# A nanobody interface with the Tat proofreading chaperone DmsD

Target, DmsD from Yersiniaceae: MSAESISLTGKVLGATLFYPPGTEEVQPLVALLKANEWMSQWPFASEEAKNQARQMFSQIDAAPENLDDAYQRLFVGPYALPAPPWGSVYLDKESVVFGDSTLALRQWMRENGIEPHLAQAEPEDHIGLLLMMSAWLAENSPSLLDDFLTLHVLPWAGRYFELLIQRAEHPFYLGVALLAGSTLQGWKQQRGLQTPVVDLYF

Starting binder, a 118-residue nanobody (VHH): EVQLVESGGGLVQPGGSLRLSCAASGFTFSLYYDSWVRQAPGKGLEWIGRIFDNGNTNYNPSLKSLVTISRDNSKNTLYLQMNSLRAEDTATYYCARSSILSPGETYWGQGTTVTVSS

Computed backbone of the complex, before any changes:
């Protein structure tokens, strides 16, 4: 039950944060989130966060910035990203991409026999990839899930979603950030996890 | 002062290849990524791709098979290799450097013009 629920929420949130919204991976998810039926079926987020996200998703079609442009601005560039989606920016001294925390994630994956097959050269600690990895672990290697969340997601993802809420401006990504932040807190609480006390550098 | 200077543009025949350069100088921040962007006459900006300081790249999917972005850190220079050029690749090509730590801190070159014509 909880593994299936983590897998569902991780796949949806991970895909919306990783793939362009015009892709086959995300177009149906935008439609899903704009409808109200997900509200009663979403297992982890607070009712307040779900209501706030629904309010944002209802505004997507009225937004002055189109959704593909919002994705480009928030995740791609060429302008500096308002909320950089890579864990090492937050976790490593000097706020680097591909820093020591990225290398630690790569080593953790290797030690546990995990070699994800991805078509893109994004850093492995991209928040969308980590949420989809959480989903995969929940279904395929659930004994590894708690360590993964504790070591590689929870230490920084809360700060990331805080910044995304502040800076997304587009109602789709603001809604996703509200929902994802609350959902991750729900994962943490259900599994009895503690967020490690670490310095954040971003 | 910070500066990005593109070079290598010019006239090229359809089917030809061209390598553009972007020389960076004067930057004090150490955490950034670089981008190539183009603007065809009368059109908006089209993002080509980006490169991190370790060499990892991401590309516009519609251009991925035609371009390669690389860098030479010893020369503080990034490159755009373009192959199998077509008339629609005629544009002004810009490089940009964006700070990861300071959102809104993006610096642009002046651009170099590529004309693809018989």
């Amino acid at each position: 039950m909880s593994a299936e629920s983590i897998s569902l929420t991780g796949k949806v949130l991970g895909a919306t944060l990783f793939y362009p919204p015009g892709t086959e991976e995300v177009q149906p998810l935008v439609a899903l989130l704009k409808a109200n039926e997900w509200m009663s079926q979403w297992p982890f987020a607070s009712e307040e966060a779900k209501n706030q996200a629904r309010q944002m998703f209802s505004q997507i079609d009225a937004a002055p910035e189109n959704l593909d442009d919002a994705y480009q601005r928030l995740f791609v560039g060429p302008y500096a990203l308002p909320a950089p989606p890579w864990g090492s920016v937050y976790l490593d001294k000097e706020s680097v991409v591909f820093g020591d925390s990225t290398l630690a994630l790569r080593q953790w994956m290797r030690e546990n026999g995990i070699e994800p097959h991805l078509a893109q050269a994004e850093p492995e600690d991209h928040i969308g990839l980590l949420l989809m990895m959480s989903a995969w672990l929940a279904e395929n290697s659930p004994s590894l899930l708690d360590d993964f969340l504790t070591l590689h997601v929870l230490p920084w993802a809360g700060r990331y979603f805080e910044l995304l809420i502040q800076r997304a401006e587009h109602p789709f990504y603001l809604g996703v950030a509200l929902l994802a932040g609350s959902t991750l807190q729900g994962w943490k609480q259900q599994r009895g996890l503690q967020t490690p006390v670490v310095d954040l550098y971003f | 002062e910070v500066q990005l200077v593109e070079s290598g543009g010019g006239l090229v025949q359809p089917g030809g290849s061209l390598r553009l350069s972007c020389a960076a100088s004067g930057f004090t921040f150490s955490l950034y990524y670089d981008s190539w962007v183009r603007q065809a006459p009368g059109k908006g900006l089209e993002w080509i791709g980006r490169i991190f300081d370790n060499g990892n790249t991401n590309y516009n999917p519609s251009l991925k098979s035609l371009v390669t972005i690389s860098r030479d850190n010893s020369k503080n220079t990034l490159y755009l290799q373009m192959n199998s050029l077509r008339a629609e690749d005629t544009a002004t090509y810009y490089c940009a450097r964006s700070s990861i730590l300071s959102p809104g801190e993006t610096y642009w070159g002046q651009g170099t013009t590529v004309t693809v014509s018989s």

The site on DmsD consists mostly of loops. It includes helical Gln72, Phe75 and Val76, the stretch from Gly77 to Pro82, Trp86 and Val89, and the segments Glu94 to Phe98 and Gln120 to Pro123. Numbering is sequential along each chain and follows no antibody scheme.

All structures and binding effects described here, however plausible, are computed rather than measured. Each step makes one replacement in the working design, the best binder so far, and is judged against it.

## The binder's CDR2 and CDR3 loops

Step 1 changes serine 99 to phenylalanine in CDR3, and computed binding goes down. A small hydroxyl gives way to a large aromatic ring, but neither the starting design nor the variant can be placed reliably on DmsD, so no contact explains the loss. Ser99 stays.

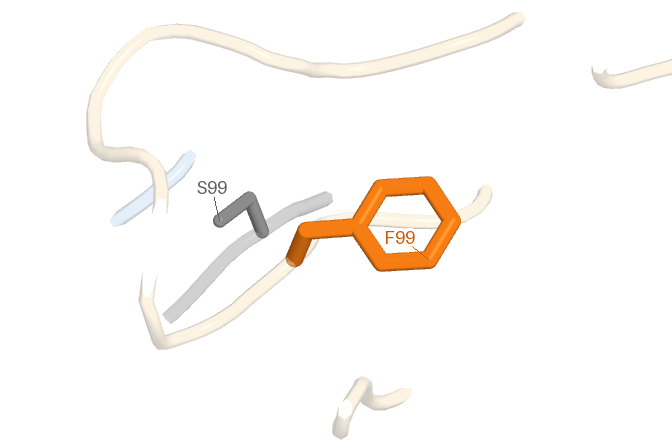
Serine 99 to phenylalanine, with the old side chain gray and the new one orange; target residues, blue in the close-ups, are here too distant to be drawn. In every panel, a dashed line is a polar contact in that particular model; the text goes by what most predictions agree on, which may be fewer bonds.

Step 2, phenylalanine 52 to glycine in CDR2, is predicted to impair binding. Glycine removes a hydrophobic surface and loosens the backbone. Either could matter, but the binding geometry is uncertain before and after. Phe52 is retained.

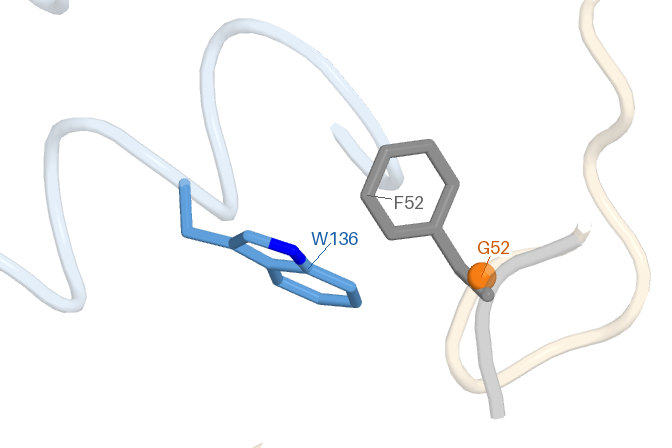
Phenylalanine 52 to glycine, with the old binder laid onto the new pose and target Trp136 drawn.

Step 3 changes asparagine 56 to glycine, also in CDR2, and leaves computed binding about level. The binder still has no well-defined position on the target, so the result says little about the amide's role. The working design remains the starting sequence.

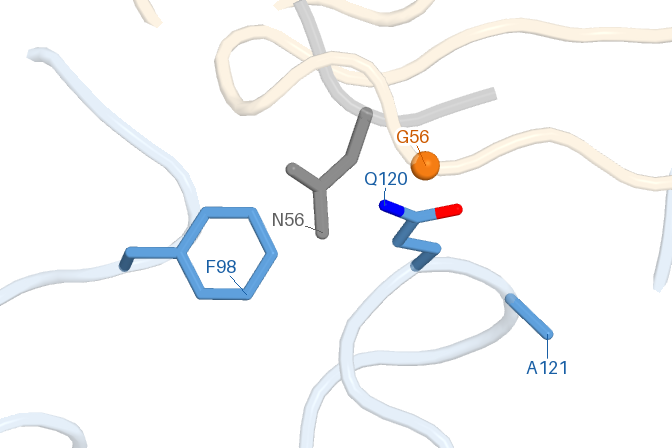
Asparagine 56 to glycine, with target Phe98, Gln120 and Ala121.

In step 4, serine 102 to aspartate in CDR3 is predicted to improve binding. The binder now takes a credible position on DmsD, although Asp102 itself only grazes target Ala80. The carboxylate may influence the loop's shape or the overall charge balance; its direct contacts do not explain the gain. Asp102 enters the working design.

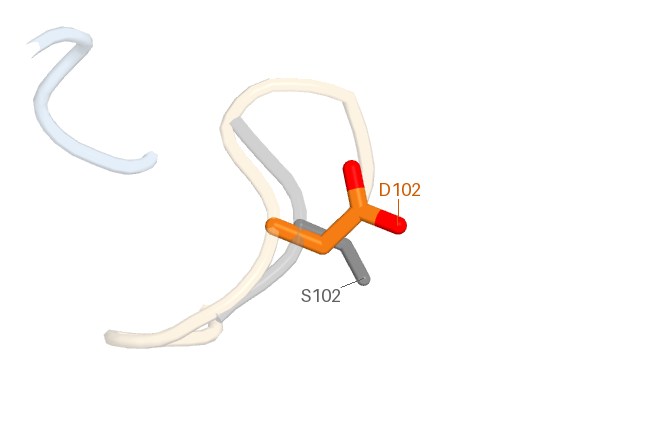
Serine 102 to aspartate, with no target residue near enough to be drawn.

Step 5, phenylalanine 52 to leucine, is expected to make little difference to binding. Phe52 lies against target Trp86, Val97, Phe98 and Pro123, and leucine keeps all of these except Phe98. Nearby, binder Asn56 also loses contact with Phe98, and its hydrogen bond moves from the backbone of target Ala121 to that of Gln120. Together with the glycine result, this suggests that hydrophobic bulk matters more here than aromaticity. The replacement is not carried forward.

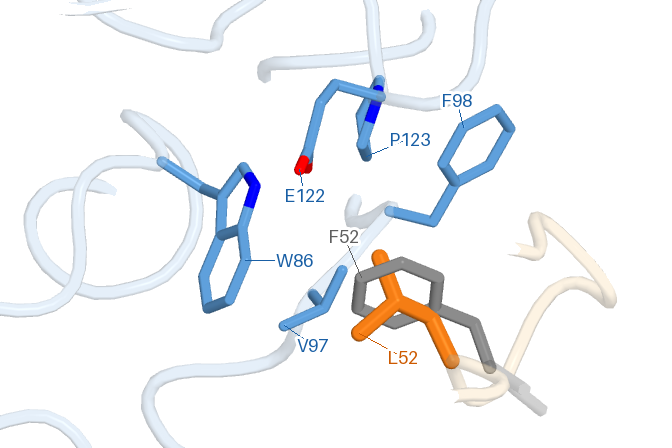
Phenylalanine 52 to leucine, with target Trp86, Val97, Phe98, Glu122 and Pro123.

Step 6 changes threonine 57 to alanine in CDR2, and computed binding goes up. Both residues make only marginal contact with target Ala121. The difference appears in CDR3, where binder Ser98 gains a hydrogen bond to the backbone of target Ala80. Trimming the branched side chain may let the binder settle more closely, an indirect effect. Ala57 joins Asp102 in the working design.

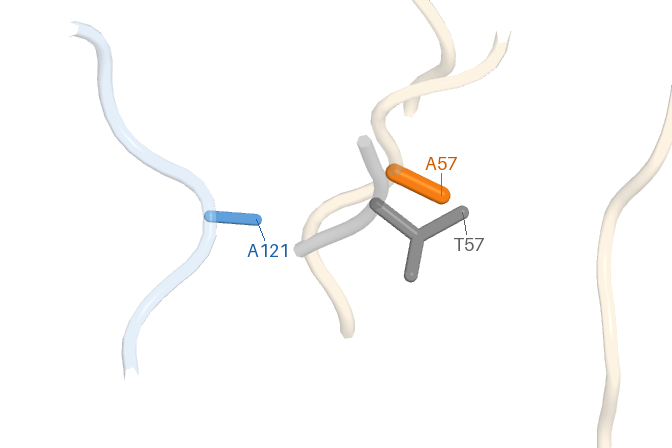
Threonine 57 to alanine, with target Ala121.

## CDR3 and the target loop from Pro78 to Pro82

With step 7, serine 98 to arginine, computed binding goes down sharply. Ser98 rests against target Ala80 and hydrogen-bonds to the backbone of Pro78 and Ala80. With arginine, the complex no longer has a dependable geometry. A short hydroxyl suits such a close approach to the target's main chain, where a long, charged side chain probably finds no room. Ser98 stays.

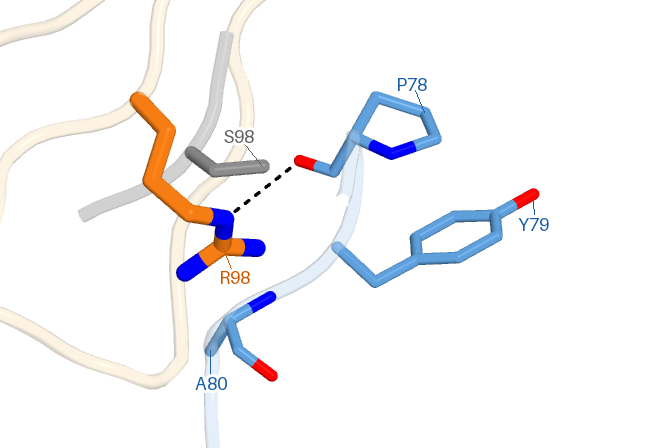
Serine 98 to arginine, with target Pro78, Tyr79 and Ala80.

Step 8, proline 103 to valine, is expected to hurt binding. Either residue sits against target Pro82, so the contacts do not account for the difference. Proline restricts its own backbone and may hold CDR3 in a useful shape that valine cannot maintain. The working design keeps Pro103.

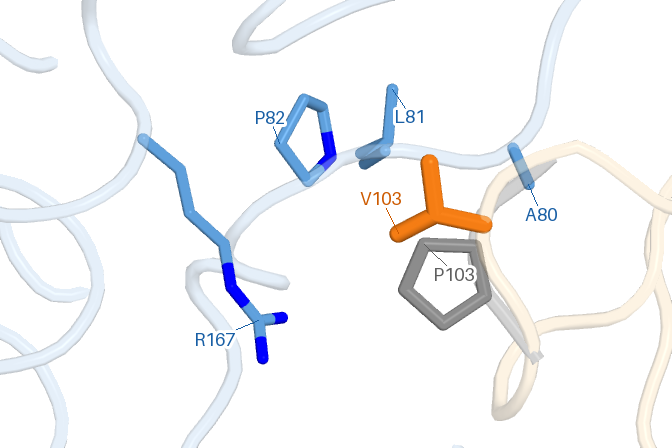
Proline 103 to valine, with target Ala80, Leu81, Pro82 and Arg167.

Step 9 changes threonine 106 to tryptophan and is predicted to impair binding. Thr106 contacts target Tyr79 and hydrogen-bonds to the backbone of Ala80. Tryptophan keeps the Tyr79 contact but loses that bond, and binder Ser98 loses its own bond to Ala80. The larger ring apparently cannot make up for these polar interactions, and Thr106 is retained.

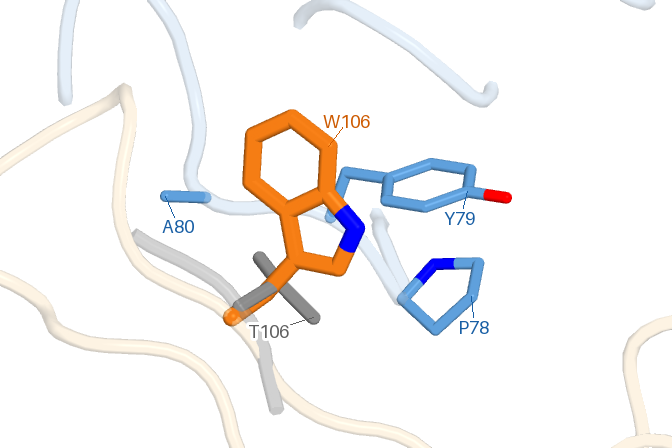
Threonine 106 to tryptophan, with target Pro78, Tyr79 and Ala80.

## The face formed by CDR1 and CDR2

Step 10, serine 35 to glycine in CDR1, is expected to hurt binding severely. Ser35 lies against target Pro78, and without its side chain the binder cannot be positioned with confidence. The cause may be lost contact with the proline ring, a more flexible binder backbone, or both. Ser35 stays.

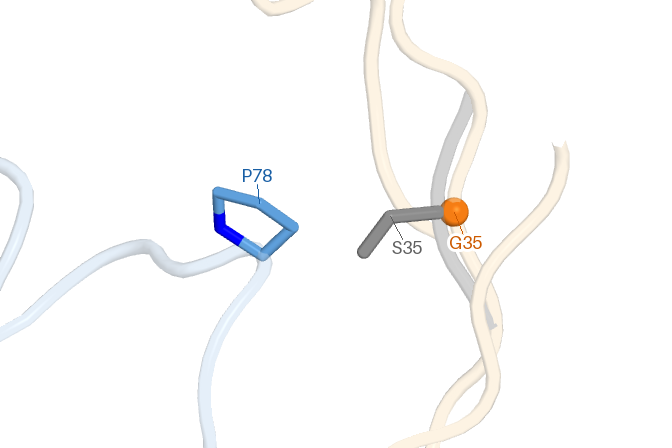
Serine 35 to glycine, with target Pro78.

Step 11 changes arginine 50 to isoleucine in CDR2, and computed binding goes far down. Arg50 hydrogen-bonds to the backbone of target Phe75 and Val76, rests against Trp86 and forms a salt bridge with Glu122. Isoleucine offers neither charge nor side-chain hydrogen-bond donors, which plausibly explains why the variant has no settled placement. The working design keeps Arg50.

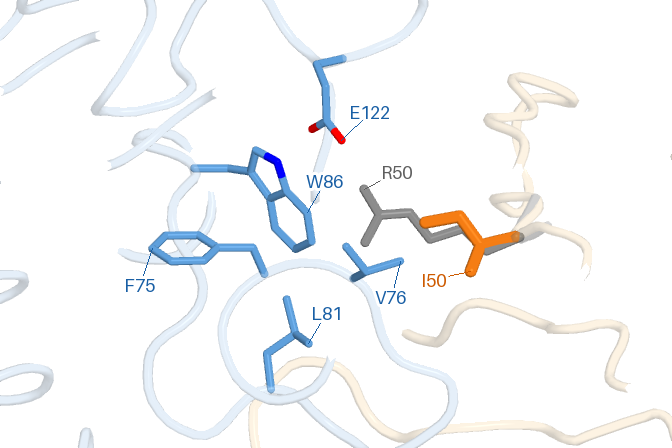
Arginine 50 to isoleucine, with the variant laid onto the earlier design's pose beside target Phe75, Val76, Leu81, Trp86 and Glu122.

In step 12, serine 35 to threonine is predicted to impair binding. Threonine preserves the contact with target Pro78. Elsewhere, binder Phe52 gains contact with target Pro123, while binder Ser98 loses its hydrogen bond to the Ala80 backbone. The extra methyl group seems to shift the fit at the expense of CDR3, and the replacement is dropped.

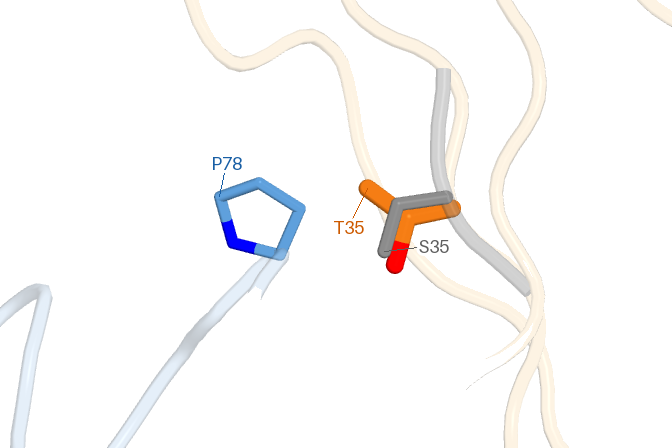
Serine 35 to threonine, with target Pro78.

Step 13, serine 35 to tyrosine, sends computed binding steeply down. Where serine fits against target Pro78, the aromatic ring leaves the complex without a reliable arrangement. Glycine, threonine and tyrosine all fall short of serine, suggesting a tight space that needs a small side chain to fill it. Ser35 again stays.

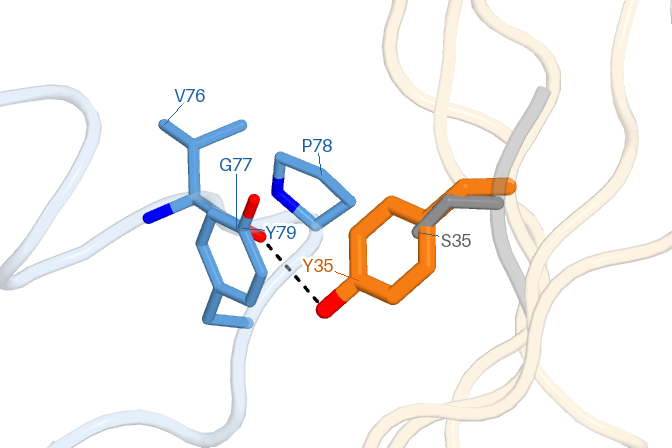
Serine 35 to tyrosine, with target Val76, Gly77, Pro78 and Tyr79.

Step 14 changes alanine 57 to tyrosine and is expected to hurt binding greatly. Like alanine, tyrosine only brushes target Ala121, but binder Phe52 now loses contact with target Phe98. That alone hardly explains the drop, since Leu52 lacks the same contact at little cost. The order of alanine, threonine and tyrosine suggests that bulk at position 57 disturbs the fit indirectly. Ala57 is retained.

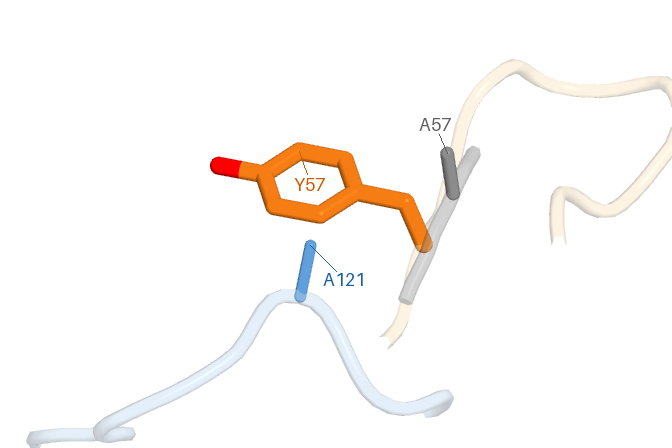
Alanine 57 to tyrosine, with target Ala121.

Step 15 changes leucine 31 to serine in CDR1 and is predicted to improve binding greatly. Leu31 lies against target Ser95 and Val96. Serine keeps the Val96 contact and forms a hydrogen bond to the Ser95 backbone, while binder Leu101 loses contact with target Phe202. A small polar group probably suits this accessible main chain better than a hydrophobic one does. Ser31 enters the working design.

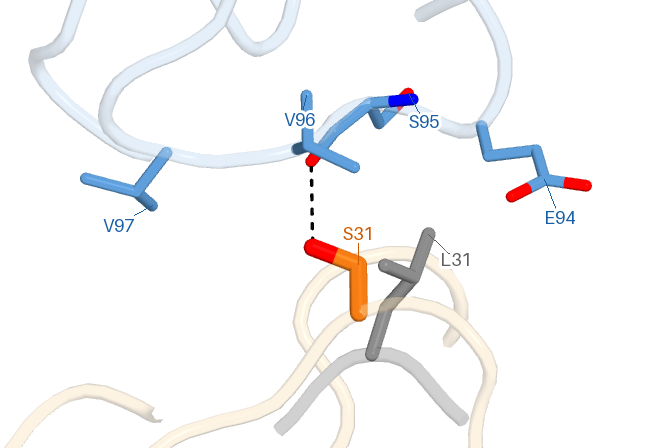
Leucine 31 to serine, with target Glu94, Ser95, Val96 and Val97.

With step 16, arginine 50 to asparagine, computed binding goes down by a wide margin. Asparagine still hydrogen-bonds to the backbone of target Val76, but the bond to Phe75 and the salt bridge with Glu122 disappear. Binder Asn58 picks up a hydrogen bond to Glu122, and binder Ser98 loses its bond to the Ala80 backbone. Since neither isoleucine nor asparagine substitutes for it, arginine's combination of reach, charge and donors is probably what counts. Arg50 stays.

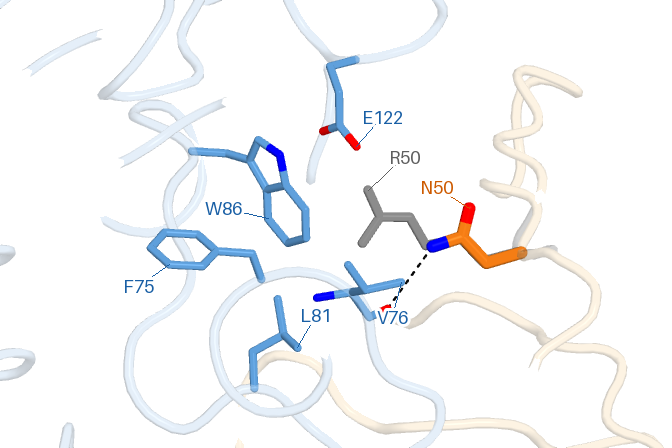
Arginine 50 to asparagine, with target Phe75, Val76, Leu81, Trp86 and Glu122.

## The interface as a whole

The best design carries three replacements: leucine 31 to serine, threonine 57 to alanine and serine 102 to aspartate. Its computed binding is far above that of the starting design, and its interface is predicted with confidence.

Final sequence: EVQLVESGGGLVQPGGSLRLSCAASGFTFSSYYDSWVRQAPGKGLEWIGRIFDNGNANYNPSLKSLVTISRDNSKNTLYLQMNSLRAEDTATYYCARSSILDPGETYWGQGTTVTVSS

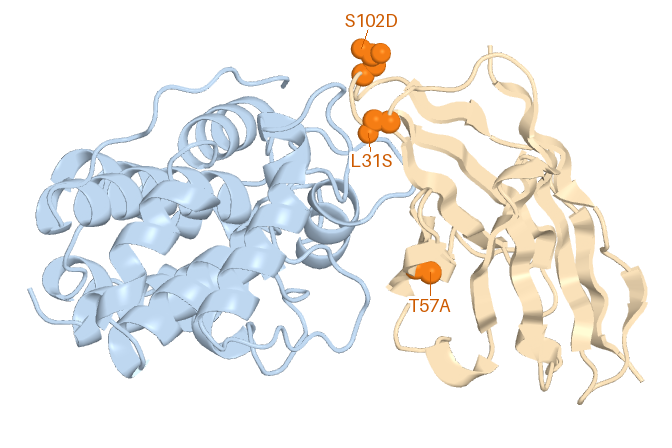
The final complex, with DmsD pale blue, the binder pale orange and the side chains that differ from the start as orange spheres.

The predictions favor a binder that meets the backbone of DmsD's loops with hydroxyl-bearing residues. Binder Ser31 hydrogen-bonds to the main chain of target Ser95, Tyr33 to that of Tyr79, Ser98 to that of Pro78 and Ala80, and Thr106 to that of Ala80. They also favor a long, positive side chain at position 50, where arginine links the target's Phe75 and Val76 backbone with Glu122.

Close packing surrounds these polar contacts. Target Pro78 sits against binder Ser35 and the framework residues Val37 and Trp108, while binder Trp47 covers target Gln72 and Val76. Binder position 52 faces target Trp86, Val97 and Pro123 and is best served by a sizeable hydrophobic residue, with phenylalanine and leucine about equal. At the margins, the predictions prefer Ala57, Asp102 and Pro103, for reasons their direct contacts leave open.

The replacements expected to hurt, and so to avoid, are those that add bulk at binder positions 35, 57, 98 or 106, strip position 35 to glycine, or take away Arg50. Gly52 and Phe99 are also disfavored, although both are tested only in a binder whose placement is uncertain.